Researcher: The target is a YbhB/YbcL family Raf kinase inhibitor-like protein from the Terrabacteria group.

Target sequence: MNEVPENAAAEKELTGVEGTRPWTLTSPAFESGDTIPAKYTEDGEDVSPPLTFADLPPDTAELALICHDPDAPREGGWTHWVVYGMDPSLQGLPEAIPSDERVEEPALIQGENSWGETGYGGPAPPPGKPHRYQFTLYALSERLNLDPGVTKDELEAAVEGRIIGQAMLEGLYGR

Starting minibinder: QRELEETIKIRYRDKDGIERRAPADLVKEDDDYILEIYARNEDDAESILRQHKEELMEFLRERARRSKGEIRLVVIL

The predicted pose of the binder on its target:
Amino acid sequence: MNEVPENAAAEKELTGVEGTRPWTLTSPAFESGDTIPAKYTEDGEDVSPPLTFADLPPDTAELALICHDPDAPREGGWTHWVVYGMDPSLQGLPEAIPSDERVEEPALIQGENSWGETGYGGPAPPPGKPHRYQFTLYALSERLNLDPGVTKDELEAAVEGRIIGQAMLEGLYGR
Amino acid sequence: QRELEETIKIRYRDKDGIERRAPADLVKEDDDYILEIYARNEDDAESILRQHKEELMEFLRERARRSKGEIRLVVIL
């Protein structure tokens, strides 16, 4: 209860080499470990970046995604995006997903970020060391059937025991 | 010891007239109560305080009414 769920099979799948092709989360806008372009931050257009999903685990029933800054000066970090209700046939997300609770194309549901708002809010770190912005994609064994507006913690509780794969894209942004 | 007591969301209008929300965490450290407001930037911090400071101080006083400690309103950027 007080430990990280172990773990977890999802973590094992992400760290192990299995089969011919591991699944991935990438962006055409930046490489993992690189700076997030200002377009996707409060210093620019403040829209969500484009994402590509590749080679999802077999038997995936739903996808969920969280963007989280663990380096923020608030205990527990700062959640920038909570997304769920995505069909595993999606091959990614275009940039600039609107801030609606339910989006039709691509079909998805959005939760509440740490500002208390729906959808994506871009990086806005205080001056200093760049922060890490971790986009984590979860492949789930069954659909969650959640209403819009759940928080990161609520989504994490709902996915517990249902994660069959997990992938991360990490971008940096500093001011 | 520092304990998170409550999180509230402050609805405000920024300098461009856009309605926004900011979270604020009510934290108890020993007998002291601190409301930590997380603002997007200095302009938004100014807007929040201009629009809500009195209400936020009253909220703090109410939550701390049975404490011997101090109360503080803090903005975090």

Modeller: All structures and binding effects here are computed, so experiments might show something different.

Researcher: The first mutation is Y38F. The binder's Y38, on its third strand, rests against target R74 and W78. Is the mutant predicted to out-bind the starting design, our reference?

Modeller: No, it ties, so the reference stays. F38 touches the same residues, suggesting that the hydroxyl adds little.

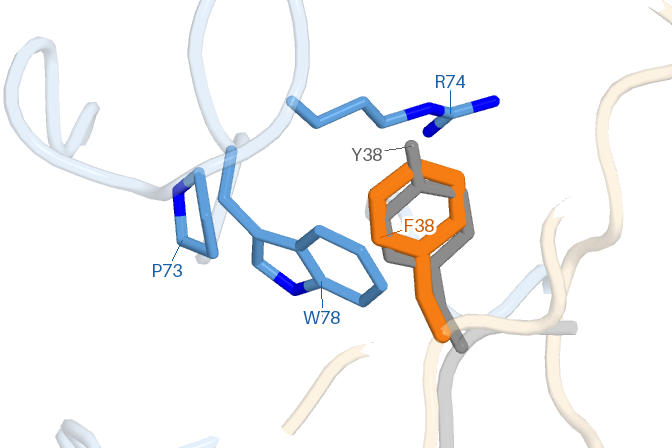
Y38F beside target P73, R74 and W78, with the old side chain gray, the new one orange and target residues blue. Only one of the repeated predictions is pictured each time, with dashes for its possible hydrogen bonds; the discussion ignores those that don't recur across predictions.

Researcher: On the binder's second strand, R20 grazes target E117 and A22 grazes target W115. Which is predicted to bind more tightly, the R20I/A22V mutant or the reference?

Modeller: The reference, by far. The mutant finds no convincing docked position. Such light contacts don't explain the loss, and neither mutation can be singled out.

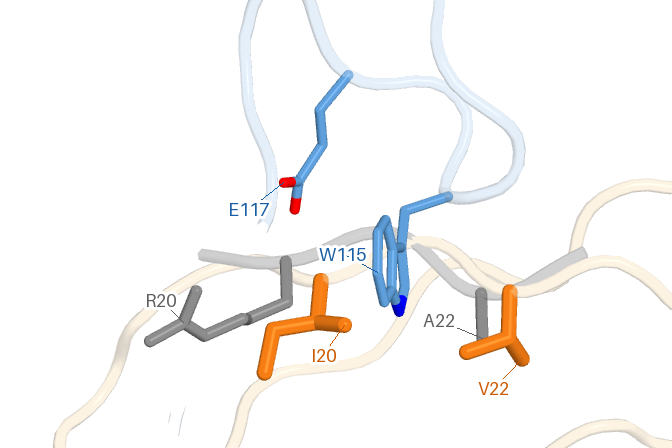
R20I and A22V near target W115 and E117.

Researcher: P23, on that same strand, sits against target R74 and W78. How does P23A affect the predicted favourability of binding?

Modeller: It goes down, and the binder's placement becomes uncertain. Proline's ring may supply a snug, rigid surface that alanine's methyl cannot match.

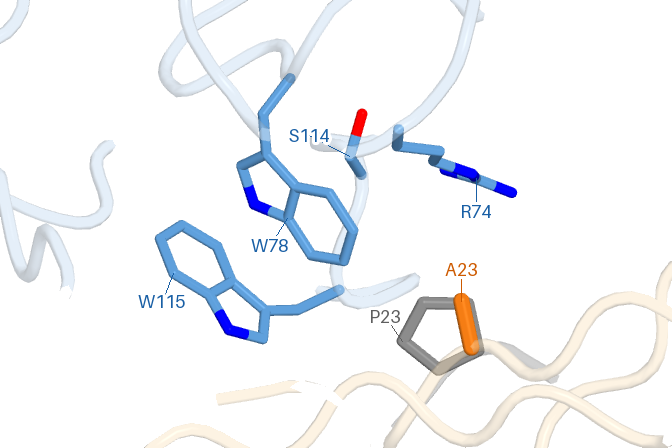
P23A with target R74, W78, S114 and W115.

Researcher: Back to the binder's A22 and its light touch on target W115. Is predicted binding impaired by A22T?

Modeller: Not at all; it's enhanced, and this mutant becomes the reference. T22 still only brushes W115, so contacts don't explain the gain. Threonine suits strands, but so does valine, which appeared in the losing pair.

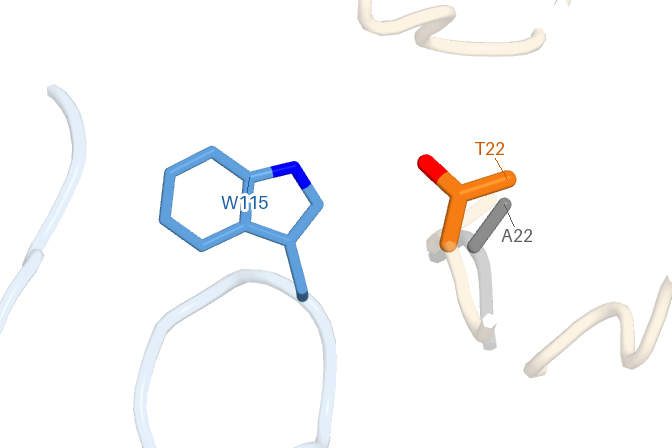
A22T beside target W115.

Researcher: Y38L puts leucine where the binder's ring meets target R74 and W78. Can it out-bind the reference in the predictions?

Modeller: No, it falls far short, with no dependable binding arrangement. Since phenylalanine was tolerated, greasiness alone seems insufficient. A flat aromatic face probably fits better against arginine and tryptophan.

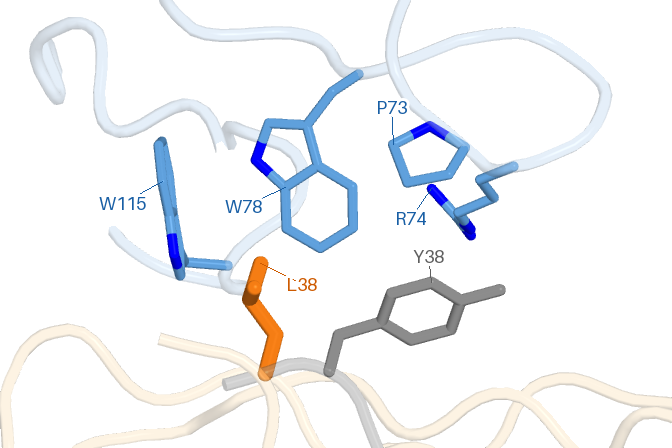
Y38L with target P73, R74, W78 and W115.

Researcher: Now K9R, Y38R and R40L together. K9, on the binder's first strand, forms a salt bridge with target E112, and Y38 contacts target R74 and W78. R40, in a binder loop, pairs with target E42 and E117 and leans on W115. Is the mutant or the reference expected to bind more tightly?

Modeller: The reference, by a wide margin; the mutant has no settled placement. Losing the ring, putting positive charge near target R74 and removing R40's salt bridges could each contribute.

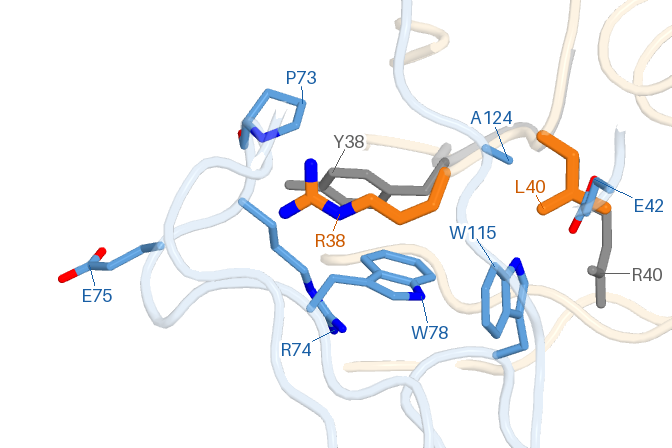
R40L and Y38R laid onto the earlier design's pose, near target E42, R74, W78 and W115.

Researcher: I76, on the binder's fourth strand, touches target P73. What does I76V do to the computed favourability of binding?

Modeller: It is essentially unaffected, and the reference stays. V76 still reaches P73, so the extra carbon appears dispensable.

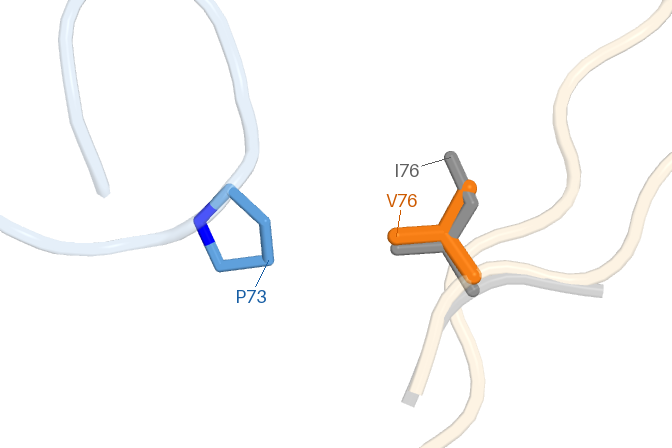
I76V beside target P73.

Researcher: R40F replaces the binder arginine that contacts target E42, E117 and W115. Is binding predicted to be impaired?

Modeller: Yes, severely, and no reliable complex emerges. Phenylalanine could in principle lie against tryptophan, but it cannot pair with the glutamates, so positive charge probably matters here.

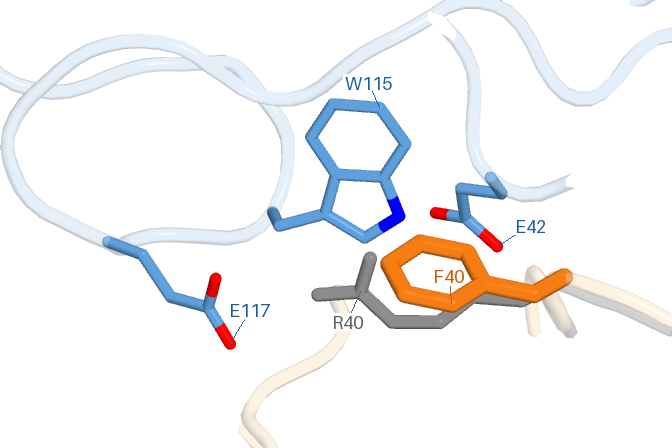
R40F laid onto the earlier design's pose, with target E42, W115 and E117.

Researcher: Y38E puts an acid in place of the binder ring touching target R74 and W78. Is it expected to out-bind the reference?

Modeller: No, it falls well short and has no clear docked position. Any attraction to R74 apparently fails to replace the aromatic surface.

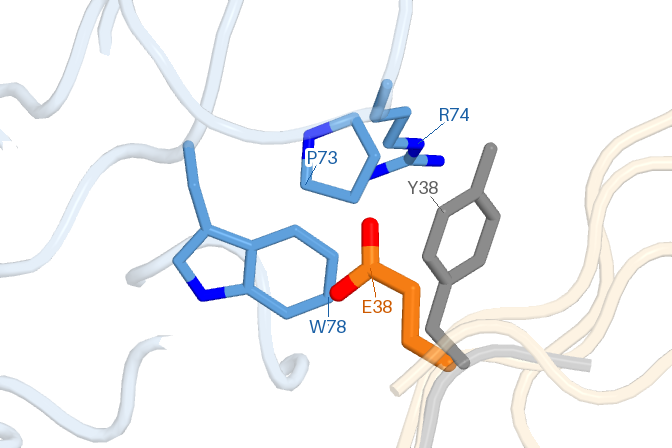
Y38E laid onto the earlier design's pose, with target P73, R74 and W78.

Researcher: Take K9R, D25L and L77M. The binder's K9 pairs with target E112, its second-strand D25 pairs with target R74, and its terminal L77 skims target P73 and P126. Which has the tighter predicted binding, mutant or reference?

Modeller: The reference, by a long way. The mutant cannot be placed with confidence. Losing D25's salt bridge is a plausible cause, though the other mutations may share the blame.

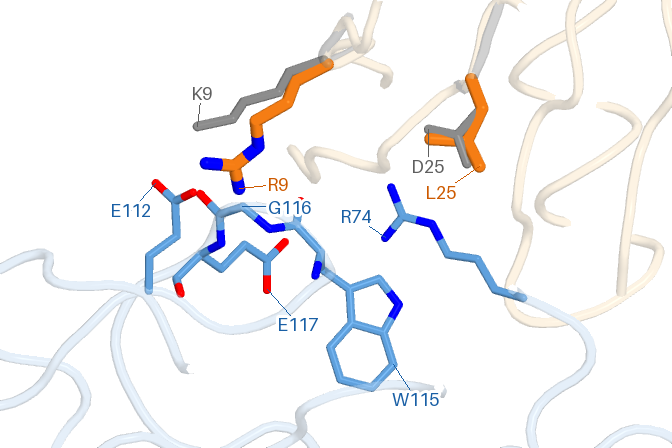
K9R and D25L laid onto the earlier design's pose, near target R74, E112 and W115.

Researcher: The binder's R40 engages target E42, E117 and W115, while its I76 meets target P73. How does R40G with I76L affect predicted favourability?

Modeller: It drops sharply, leaving no trustworthy pose. Glycine removes the charged side chain and may loosen the loop. That fits the R40F result, but I76L's share is unknown.

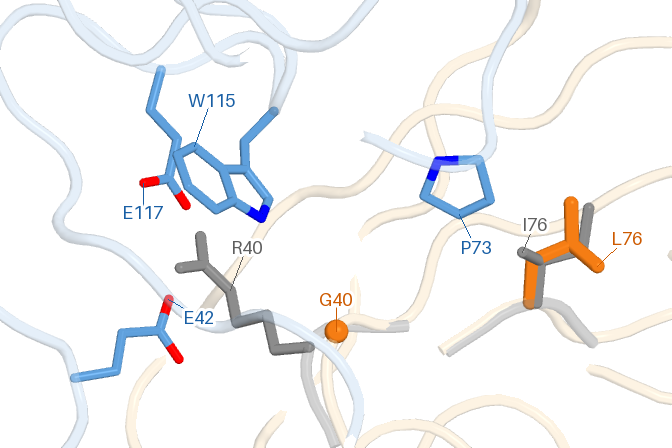
R40G and I76L laid onto the earlier design's pose, with target E42, P73, W115 and E117.

Researcher: Next are D25T, Y38F and I76T. The original binder residues contact target R74, R74 plus W78, and P73, respectively. Is modelled binding impaired?

Modeller: Yes, heavily, and the docking is unresolved. Y38F was harmless alone, so suspicion falls on the lost charge at binder position 25, the added polarity at 76, or both.

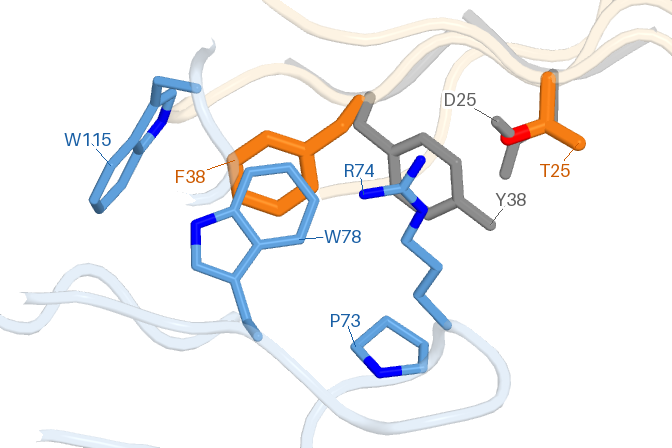
Y38F and D25T laid onto the earlier design's pose, with target P73, R74, W78 and W115.

Researcher: K9Y and L77A alter the binder's salt bridge to target E112 and its faint contact with target P73 and P126. Can this mutant out-bind the reference in the predictions?

Modeller: Yes, it can, and it becomes the reference. Y9 lies against target W115 and G116, while A77 just brushes P126. The binder's R40 gains a backbone hydrogen bond to target R175, and its R21 stops resting against target E117. The new ring contact might help, but so might the smaller terminal residue.

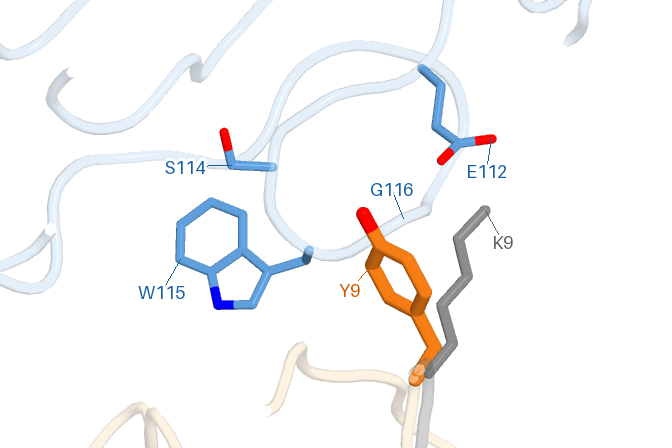
K9Y with target E112, S114, W115 and G116.

Researcher: R21, on the binder's second strand, hydrogen-bonds to the backbone of target G116 and uses its own backbone to bond with target E117. Which is predicted to bind more tightly, R21S or the reference?

Modeller: The R21S mutant, our new reference. S21 keeps the bond to E117, nestles against that residue and bonds to the backbone of target W115 instead of G116. A short polar side chain may fit this loop more closely in this design.

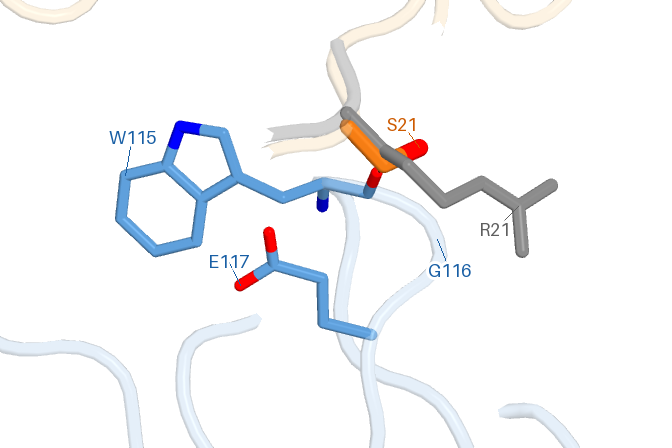
R21S with target W115, G116 and E117.

Researcher: Y9K restores lysine where the binder's tyrosine touches target W115 and G116. How does computed favourability respond?

Modeller: It is about the same, so Y9 stays. K9 regains the salt bridge with target E112, touches G116 and hydrogen-bonds to its backbone. The two sets of contacts seem interchangeable. That hints that L77A contributed to the earlier gain, although binder position 21 has changed since.

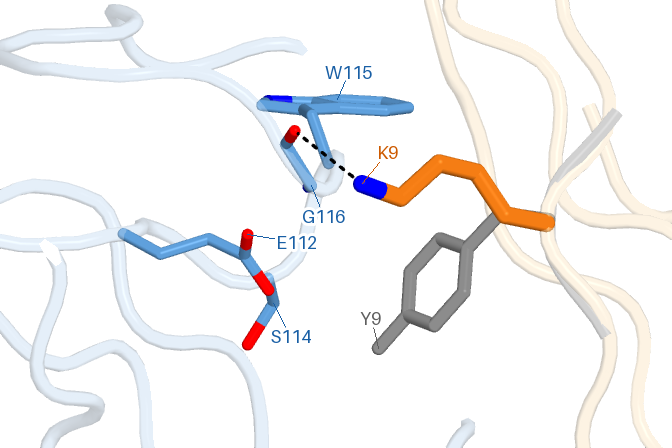
Y9K with target E112, S114, W115 and G116.

Researcher: Consider S21K, Y38E and I76Y. The binder's S21 bonds to target W115 and E117, Y38 meets target R74 and W78, and I76 now only grazes target P73. Is predicted binding impaired?

Modeller: Yes, greatly, with no credible docked arrangement. Y38E was very damaging alone and could account for this, so we learn little about the other two.

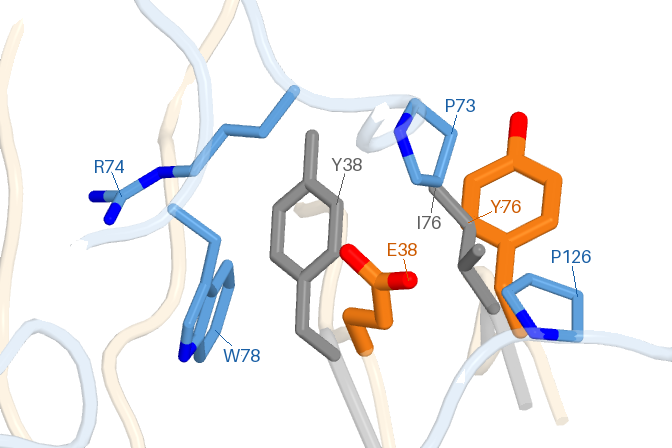
I76Y and Y38E laid onto the earlier design's pose, with target P73, R74, W78 and P126.

Researcher: Now I10L, S21R and Y38F. I10, on the binder's first strand, makes no lasting target contact. S21 bonds to target W115 and E117, and Y38 rests against target R74 and W78. Is this mutant expected to out-bind the reference?

Modeller: Yes, and all three mutations carry forward. L10 still has no persistent contact, and F38 keeps the same partners. R21 bonds to the backbone of target G116 again while retaining the backbone bond and close contact with E117. The binder's R20 also gains a salt bridge with target E42, which may help. Y38F alone tied and serine previously beat arginine, so I10L could be acting indirectly, but no mutant isolates it.

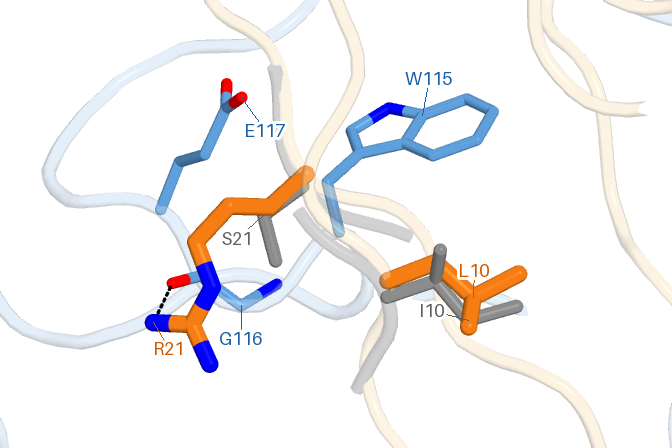
S21R and I10L near target W115, G116 and E117.

Researcher: Which design is best overall?

Modeller: That last mutant, which has a confidently modelled interface and is predicted to bind far better than the start. It carries K9Y, I10L, A22T, Y38F and L77A, with arginine back at position 21.

Final sequence: QRELEETIYLRYRDKDGIERRTPADLVKEDDDYILEIFARNEDDAESILRQHKEELMEFLRERARRSKGEIRLVVIA

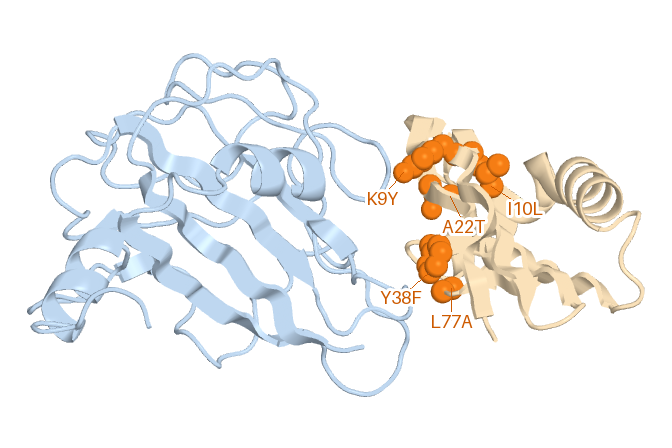
The final complex, with the target pale blue, the binder pale orange and side chains that differ from the start as orange spheres.

Researcher: What does this target want from a binder?

Modeller: The predictions favor an aromatic ring at binder position 38 and proline at 23, both against target R74 and W78. They favor arginine at binder position 40, facing target E42, E117 and W115. The binder's D25 and R20 add salt bridges to target R74 and E42 and look worth keeping, though they were only changed alongside other residues.

Along the target's W115 to E117 loop, threonine is preferred to alanine at binder position 22. Position 21 can hydrogen-bond through serine or arginine, depending on context, and position 9 accepts tyrosine or lysine. Binder position 76 takes isoleucine or valine against target P73, and 77 can be small.

The changes to avoid are replacing the binder's ring at 38 with an aliphatic or charged side chain, removing the arginine at 40, and trimming P23 to alanine. Each is predicted to weaken binding.